Changes to an antibody Fv against a Shewanella plasmid stabilization system protein

Target, possibly one domain of the protein (residues unprefixed): MSVVKLEYTKTFEDTVNSAISHYSQWNEEIAVIERIEAVIDAFEVSVMQNPLSHSLCQELVELGVTQVRHAIKEDFRILYEVSYVSGEVLITVLLFLSQRQSIQNQLINHCLVYK

Starting Fv (heavy chain H: and light chain L:, each numbered sequentially): VH: EVQLQQSGPELVQPGASVKISCKTSGYTNFLKIIHWVKQSHGKSLEWIGGIAQQKGLTSYKQSFKDKATLTVDKSSSTAYMELNSLTSEDSAVYYCATILTPYWGQGTLVTVSA VL: DILLTQSPAILSVSPGERVSFSCRASQSVSNYLHWFQQRINGSPRLLIEYGSRLASGIPSRFSGSGSGTDFTLTINSVESEDIADYYCQQSLRDVRTFGSGTKLEIK

Folding the sequences together gives this model.
């Protein structure tokens, strides 16, 4: 697999912005943004090297969703899926969650972007 | 691959202003903070400030609040730092960087003629 | 502003030796302390993030330890390419600060 593409969904961007707003209650906003930027960059490095390097999200497997993986870094989870389009690997990044957020509630709130 | 390309060296007179550019290419992370750092000859690194591209939010070191102005043009992926009222103490190499997402520009030498 | 004090100012060691760099913060920065290398005429390069995490592409001979106010960067077997200045930097506050630096010389 030599070509890997990465796409961020609108829902991912919305959940990132929600996390920024949430953590900015206790921290300087630019520091929160920088920390989350670093988390996203580390995620990009790992999945561009190996799209399947992170395990399936067990909470979603228990709900019958078996294609969503999660990368855990610091206090955050990044949910994504891997698909194959025209001989290329496509990583679709779905949700950005803090360790304190319910995955089930976030999926219910954002199921409109799940195809 | 990610590159931060800065504008070329500047030779300017005291009292003038200079605007340094920092163009980002290959950076896919939609959260981008561009930091600016001063390094005078033979001296340590000094953080000037940062700008978050998404919201235009800025933060400055107090000593630079009246010296530096950070802006960003999102459409061209270019960040700018303007230094006003230049003196010989402003002669330095200036870097743009994403610091913890570990990309640094090549530096821009600013020389203020005495 | 949070002051970062690096010591010593100069380290002079032989190739293959283990060397440690010290950074002390004037108040706790938790684990928001990072280490950078700057070779002569080069841009700074991130080595260690968040006290102990090795940055991507950095050789495993580099390691970091510490939290709160006392931090250490270690090179377990110094190579000639490690001749550089080394800086610590804190990101706990929006206003970032760098240490004064430690110069590594190879005998």
């Amino acid at each position: 697999m030599s070509v890997v593409k990465l796409e961020y969904t609108k829902t991912f961007e919305d959940t990132v912005n929600s996390a920024i707003s949430h953590y900015s209650q206790w921290n300087e906003e630019i520091a929160v943004i920088e920390r989350i930027e670093a988390v996203i960059d580390a995620f990009e490095v790992s999945v561009m090297q190996n799209p399947l390097s992170h395990s399936l999200c067990q909470e979603l497997v228990e709900l019958g969703v078996t294609q969503v993986r999660h990368a855990i870094k610091e206090d955050f989870r990044i949910l994504y899926e891997v698909s194959y389009v025209s001989g290329e690997v496509l990583i679709t990044v779905l949700l950005f969650l803090s360790q304190r957020q319910s995955i089930q509630n976030q999926l219910i709130n954002h199921c409109l972007v799940y195809k | 691959e990610v590159q931060l390309q800065q504008s070329g060296p500047e030779l300017v007179q005291p009292g003038a202003s200079v605007k340094i550019s920092c163009k980002t290419s290959g950076y896919t992370n939609f959260l981008k903070i561009i930091h600016w750092v001063k390094q005078s000859h033979g001296k340590s690194l000094e953080w000037i400030g940062g700008i978050a591209q998404q919201k235009g939010l800025t933060s400055y070191k107090q000593s630079f609040k009246d010296k530096a102005t950070l802006t960003v043009d999102k459409s061209s992926s270019t960040a700018y730092m303007e230094l006003n009222s230049l003196t010989s103490e402003d002669s330095a190499v200036y870097y743009c960087a994403t610091i913890l997402t570990p990309y640094w520009g090549q530096g821009t030498l600013v020389t203020v003629s005495a | 502003d949070i002051l970062l004090t690096q010591s010593p100012a100069i380290l002079s060691v032989s190739p293959g030796e283990r060397v440690s760099f010290s950074c002390r913060a004037s108040q706790s920065v938790s684990n928001y302390l990072h280490w950078f290398q700057q070779r002569i005429n080069g841009s700074p390069r991130l080595l260690i993030e968040y006290g102990s995490r090795l940055a991507s592409g950095i050789p495993s001979r580099f390691s970091g330890s510490g939290s709160g106010t006392d931090f250490t960067l270690t090179i377990n077997s110094v190579e000639s390419e490690d001749i550089a200045d080394y800086y610590c930097q804190q990101s706990l506050r929006d206003v970032r600060t760098f240490g004064s630096g430690t110069k590594l010389e190879i005998k």

Nothing was measured experimentally; all structures and binding effects are computational predictions.

Mutant 1. The thing to know about H:L31->R with L:L92->F is that the pair greatly weakened the predicted interaction. H:L31, in CDR-H1, had rested against V16, I20, I36, E37 and I40, a mostly hydrophobic patch on the target's helices, while L:L92 only grazed A31. The mutant could not be placed reliably. Burying a charge in that patch seems the likelier cause, though neither change was tested alone.

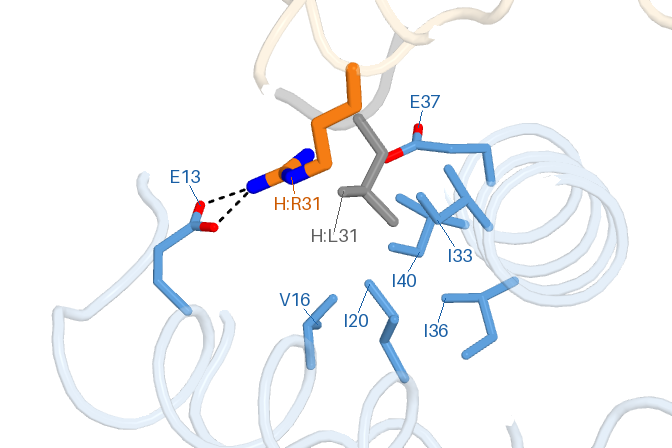
H:L31->R near target V16, I20, I36 and I40, with the old side chain gray, the new one orange and target residues blue. The close-ups each come from a single predicted structure, whose polar contacts are dashed; the text follows the consensus of the predictions, so the two can differ.

Mutant 2. The way I see it, H:N29->K with H:L31->P was a large loss for predicted binding. H:N29 had hydrogen-bonded to D41 and the backbone of E37, and lay against I40. No trustworthy pose emerged. Lysine may be too long for those bonds, and proline both shortens the side chain and constrains the loop.

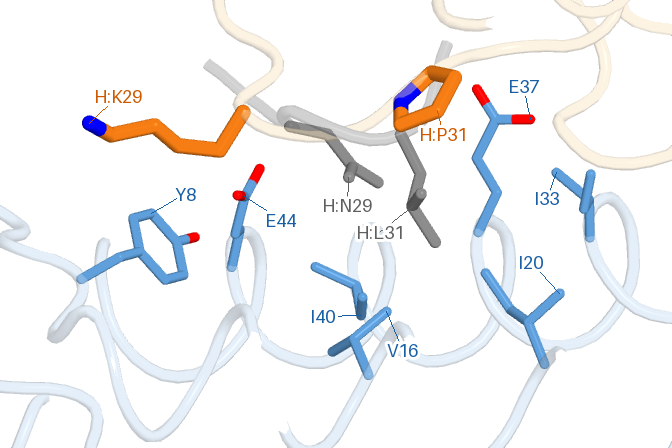
H:N29->K and H:L31->P near target V16, I20, E37 and I40.

Mutant 3. Within the binder, H:I33->H with H:L57->M decreased predicted affinity. Histidine kept the E34 contact and the backbone hydrogen bond to E37 but lost the target's I30 and I33. In CDR-H2, methionine kept E29 and reached I30, while H:S59 lost I30. The histidine ring may have fitted poorly against the helix, but the two effects cannot be separated.

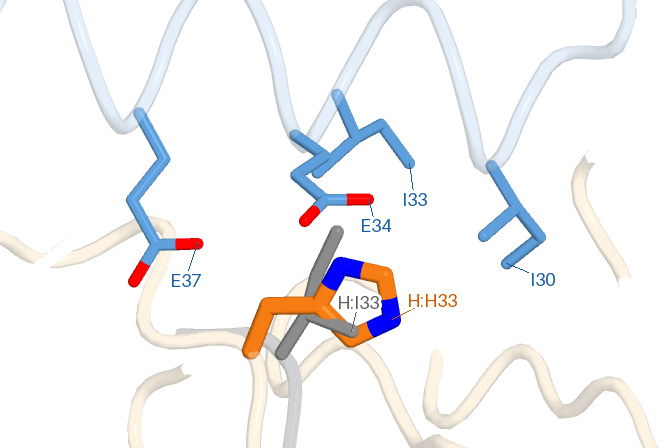
H:I33->H near target I30, I33, E34 and E37.

Mutant 4. H:F30->Y left the binder's modelled hold about as it was, so the starting design remained the current lead. Tyrosine kept phenylalanine's contacts with Y8, F12 and E13 but lost V16, and H:A52 and H:S59 lost their nearby helix contacts. The added hydroxyl appeared tolerated but found no partner.

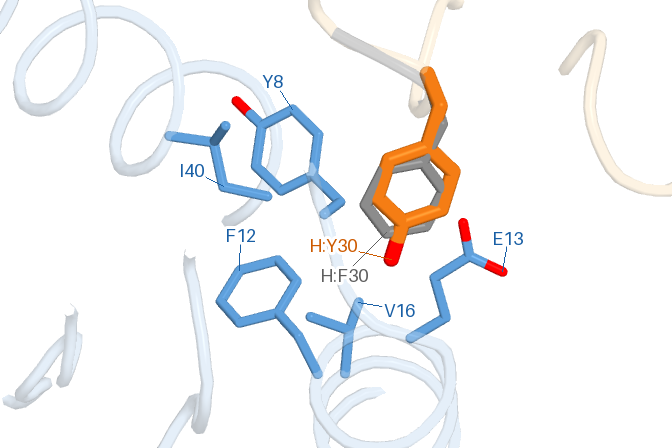
H:F30->Y near target Y8, F12, E13 and V16.

Mutant 5. L:D94->R left the predicted interaction essentially alone. In CDR-L3, the aspartate had sat close to the like-charged E28 and hydrogen-bonded to the backbone of A31. Arginine still touched E28 and I30 but formed no salt bridge. Relief of the repulsion may have been offset by losing the hydrogen bond.

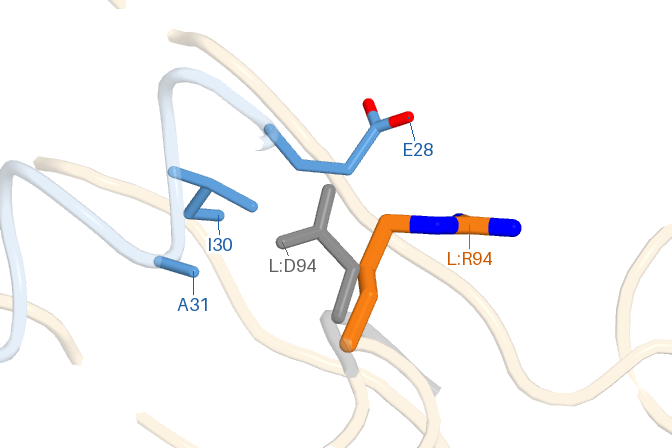
L:D94->R near target E28, I30 and A31.

Mutant 6. As I read it, H:I33->T with H:I99->V was a gain for predicted binding, and the pair was carried into the current lead. Threonine gave up the target's I30 and I33 but kept E34 and the backbone bond to E37, and added another hydrogen bond to E37. In CDR-H3, valine settled against E34 and E37, where isoleucine had only brushed E34, and H:A52 picked up I30. Smaller side chains may have let the acidic helix sit closer, though neither change can take the credit alone.

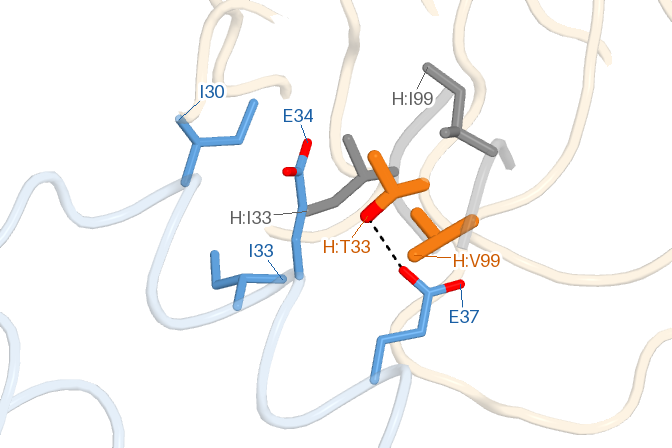
H:I33->T and H:I99->V near target I30, I33, E34 and E37.

Mutant 7. Together, H:Y27->H and H:L31->M sharply decreased predicted affinity. Histidine lost the tyrosine's hydrogen bonds to E37 and D41, and methionine left the hydrophobic patch, only skimming E37. H:N29 also lost E37, I40 and E44. L:D94 gained contacts with E28 and I30, but these apparently could not replace the grip of CDR-H1.

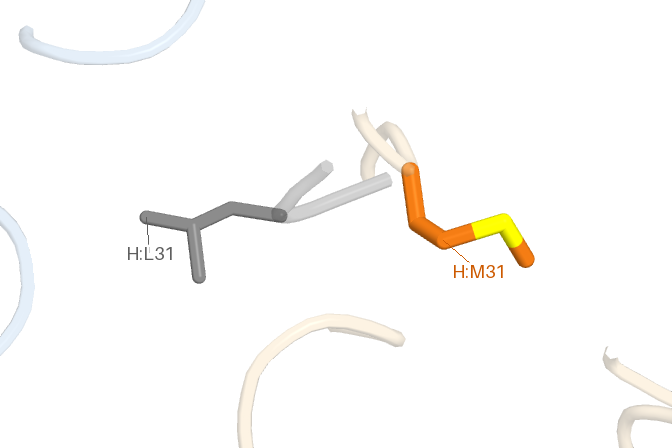
H:L31->M, with the earlier binder superimposed on the mutant's pose.

Mutant 8. H:G50->L left the computed hold about level with the current lead's. Leucine filled in against I30, which the CDR-H2 glycine had scarcely reached, but H:S59 lost its own contact there. One contact seems simply to have replaced another.

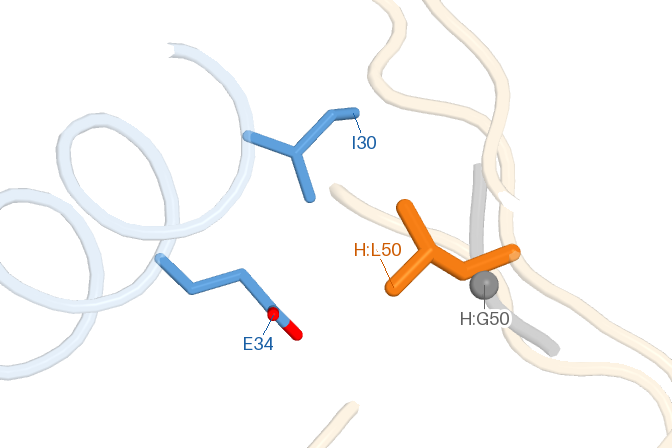
H:G50->L near target I30 and E34.

Mutant 9. The point about H:S59->F is that it hardly moved the predicted interaction. Phenylalanine touched I30 as serine had, while H:A52 lost that residue. Again, extra hydrophobic bulk around I30 appeared only to rearrange the contacts.

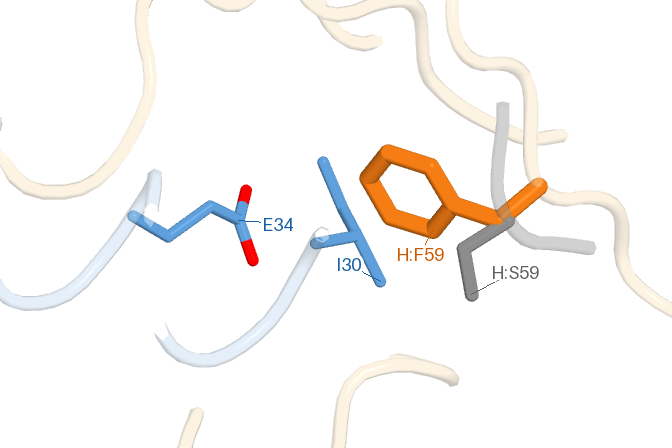
H:S59->F near target I30 and E34.

Mutant 10. To my eye, H:L31->F with L:R53->K was a heavy loss for predicted binding. H:L31 had nestled among V16, I20, I33, I36 and E37, and the mutant had no dependable pose. The CDR-L2 change kept a positive charge at a position near K73, so I suspect the rigid ring was too bulky for the leucine's site.

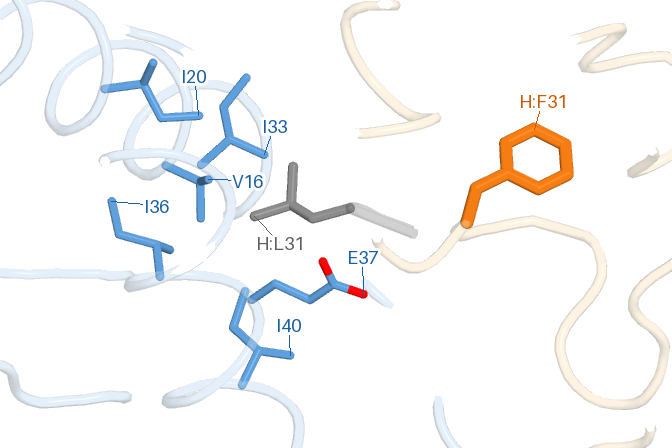
H:L31->F near target V16, I20, I33 and I36, with the mutant superimposed on the earlier design's pose.

Mutant 11. The combination of H:F30->N and L:Y32->N greatly decreased predicted affinity. Asparagine lost the phenylalanine's contacts with F12, E13 and V16, while light-chain position 32 had no stable contact before or after. H:Y27 and H:N29 lost hydrogen bonds to E37, and H:Y27 also lost D41, although H:K32 gained a salt bridge there and H:N29 reached Y8. A small polar residue at heavy-chain position 30 probably could not anchor the loop.

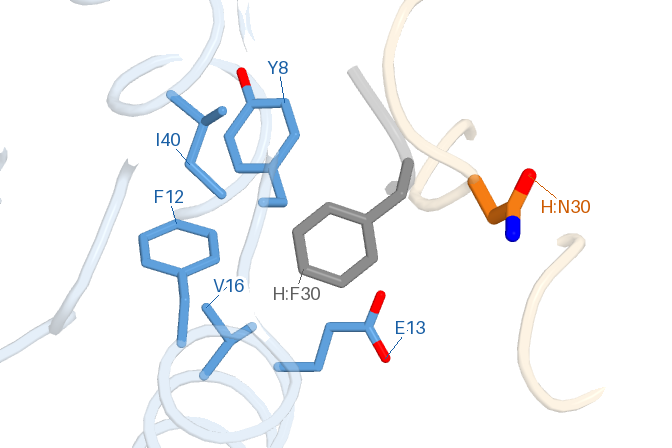
H:F30->N near target Y8, F12, E13 and V16.

Mutant 12. H:T28->Y with H:L31->V left the modelled hold looser than the current lead's. Tyrosine traded the threonine's hydrogen bond to E44 for packing against E44 and the strand residues L6 and Y8. Valine retained only E37, and was probably too short to reach the hydrophobic patch.

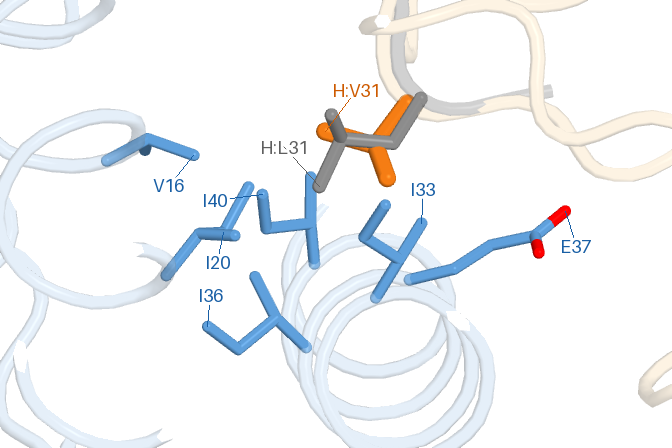
H:L31->V near target V16, I20, I36 and E37.

Mutant 13. What matters about H:T28->N with H:N29->E is that the pair severely weakened the predicted interaction. Asparagine at position 28 lost the hydrogen bond to E44, and glutamate kept none of H:N29's contacts with E37, I40, D41 and E44. The pose shifted, and H:Y27 lost its hydrogen bonds, while L:R53 and L:R93 formed salt bridges with E74 and E28. The acidic helix plausibly repelled the new carboxylate.

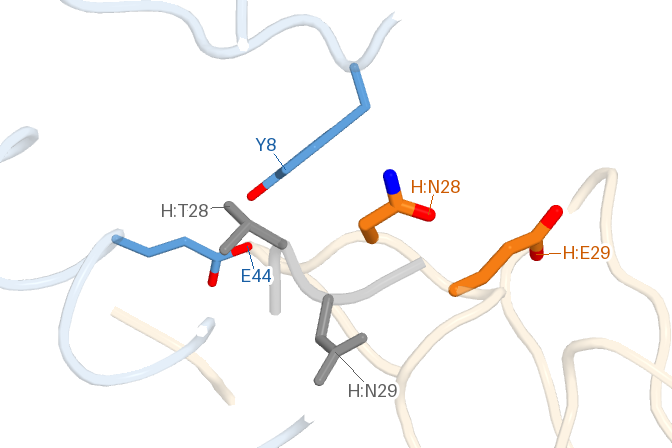
H:T28->N and H:N29->E near target Y8 and E44, with the earlier binder superimposed on the mutant's pose.

Mutant 14. I count H:P102->K as a gain for predicted binding, and it joined the current lead. The CDR-H3 proline had made no lasting contact, whereas lysine formed a salt bridge with D41. H:Y27 and H:N29 gave up their hydrogen bonds to D41 and H:A52 lost I30, but H:T98 bonded to E37, H:V99 reached A38 and H:H35 pressed against E34. The charge pairing probably helped, as may freeing the backbone from proline.

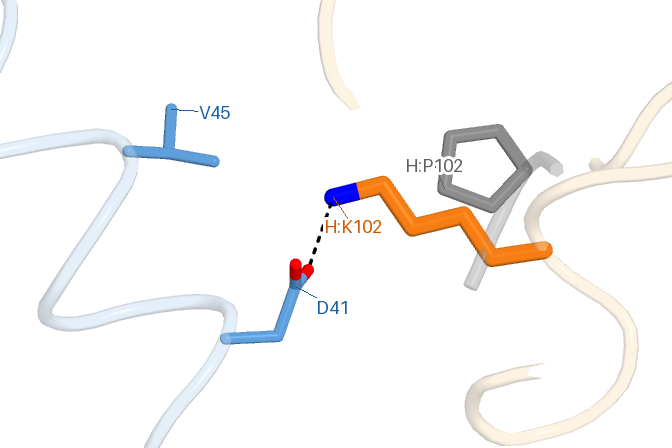
H:P102->K near target D41 and V45, with the earlier binder superimposed on the mutant's pose.

Mutant 15. Within the heavy chain, H:F30->I with H:Q53->E increased predicted affinity, and both changes entered the current lead. Phenylalanine had by then been touching only E13 and V16, and isoleucine regained Y8 and F12 as well. Position 53 in CDR-H2 had no stable contact either way, and H:Q54 lost its hydrogen bond to N17. A better fit of the branched side chain is the more visible explanation, but it was not isolated.

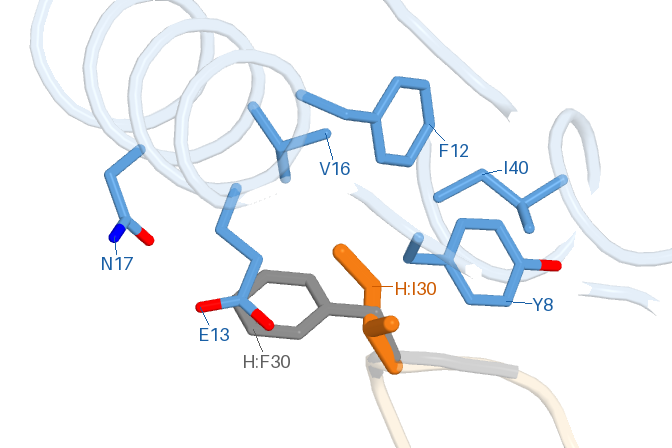
H:F30->I near target Y8, F12, E13 and V16.

Mutant 16. H:Y103->F with L:Y32->K left the expected hold much as it was, and neither was kept. H:Y103 had been at the fringe of D41 and L:Y32, in CDR-L1, had leaned on R35. Neither replacement held a contact, suggesting that these edge interactions contributed little.

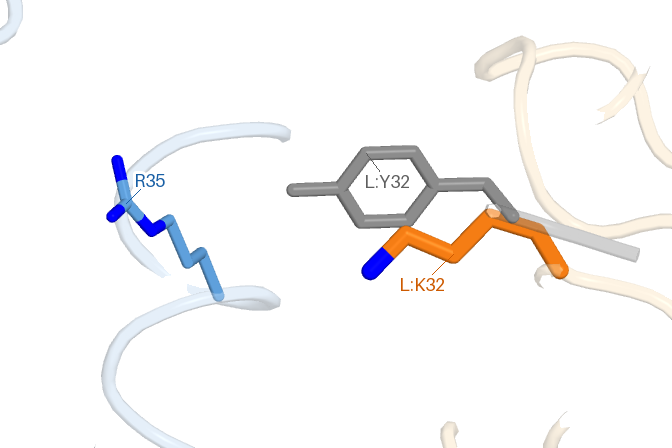
L:Y32->K near target R35.

The best design was mutant 15, which carried H:F30->I, H:I33->T, H:Q53->E, H:I99->V and H:P102->K. It was predicted to bind far better than the starting design, with a confidently modelled interface.

Final sequence: VH: EVQLQQSGPELVQPGASVKISCKTSGYTNILKTIHWVKQSHGKSLEWIGGIAEQKGLTSYKQSFKDKATLTVDKSSSTAYMELNSLTSEDSAVYYCATVLTKYWGQGTLVTVSA VL: DILLTQSPAILSVSPGERVSFSCRASQSVSNYLHWFQQRINGSPRLLIEYGSRLASGIPSRFSGSGSGTDFTLTINSVESEDIADYYCQQSLRDVRTFGSGTKLEIK

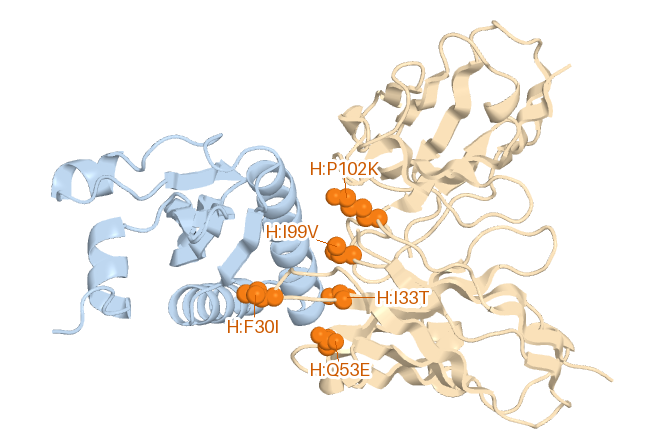
The whole final complex, with the target pale blue, the binder pale orange and the side chains that differ from the start as orange spheres.

The predictions favor a binder that covers the target's hydrophobic patch and pairs with the acidic helix face beside it. For the patch, they favor H:L31 against V16, I20, I33 and I36, and a hydrophobic side chain such as H:I30 against Y8, F12 and V16. Every mutant that replaced H:L31 fared worse, although each carried a second change.

For the acidic face, they favor hydrogen-bonding and basic residues: H:Y27, H:N29 and H:T33 at E37, H:T28 at E44, H:H35 and L:R96 at E34, H:K55 at E29, and H:K102 at D41. The compact H:V99 fits alongside, against E37 and A38. They argue against an acid at heavy-chain position 29, a small polar residue at 30 and histidine at 27 or 33, all judged from paired changes. More bulk around the target's I30 and a charge reversal beside E28 brought no predicted benefit.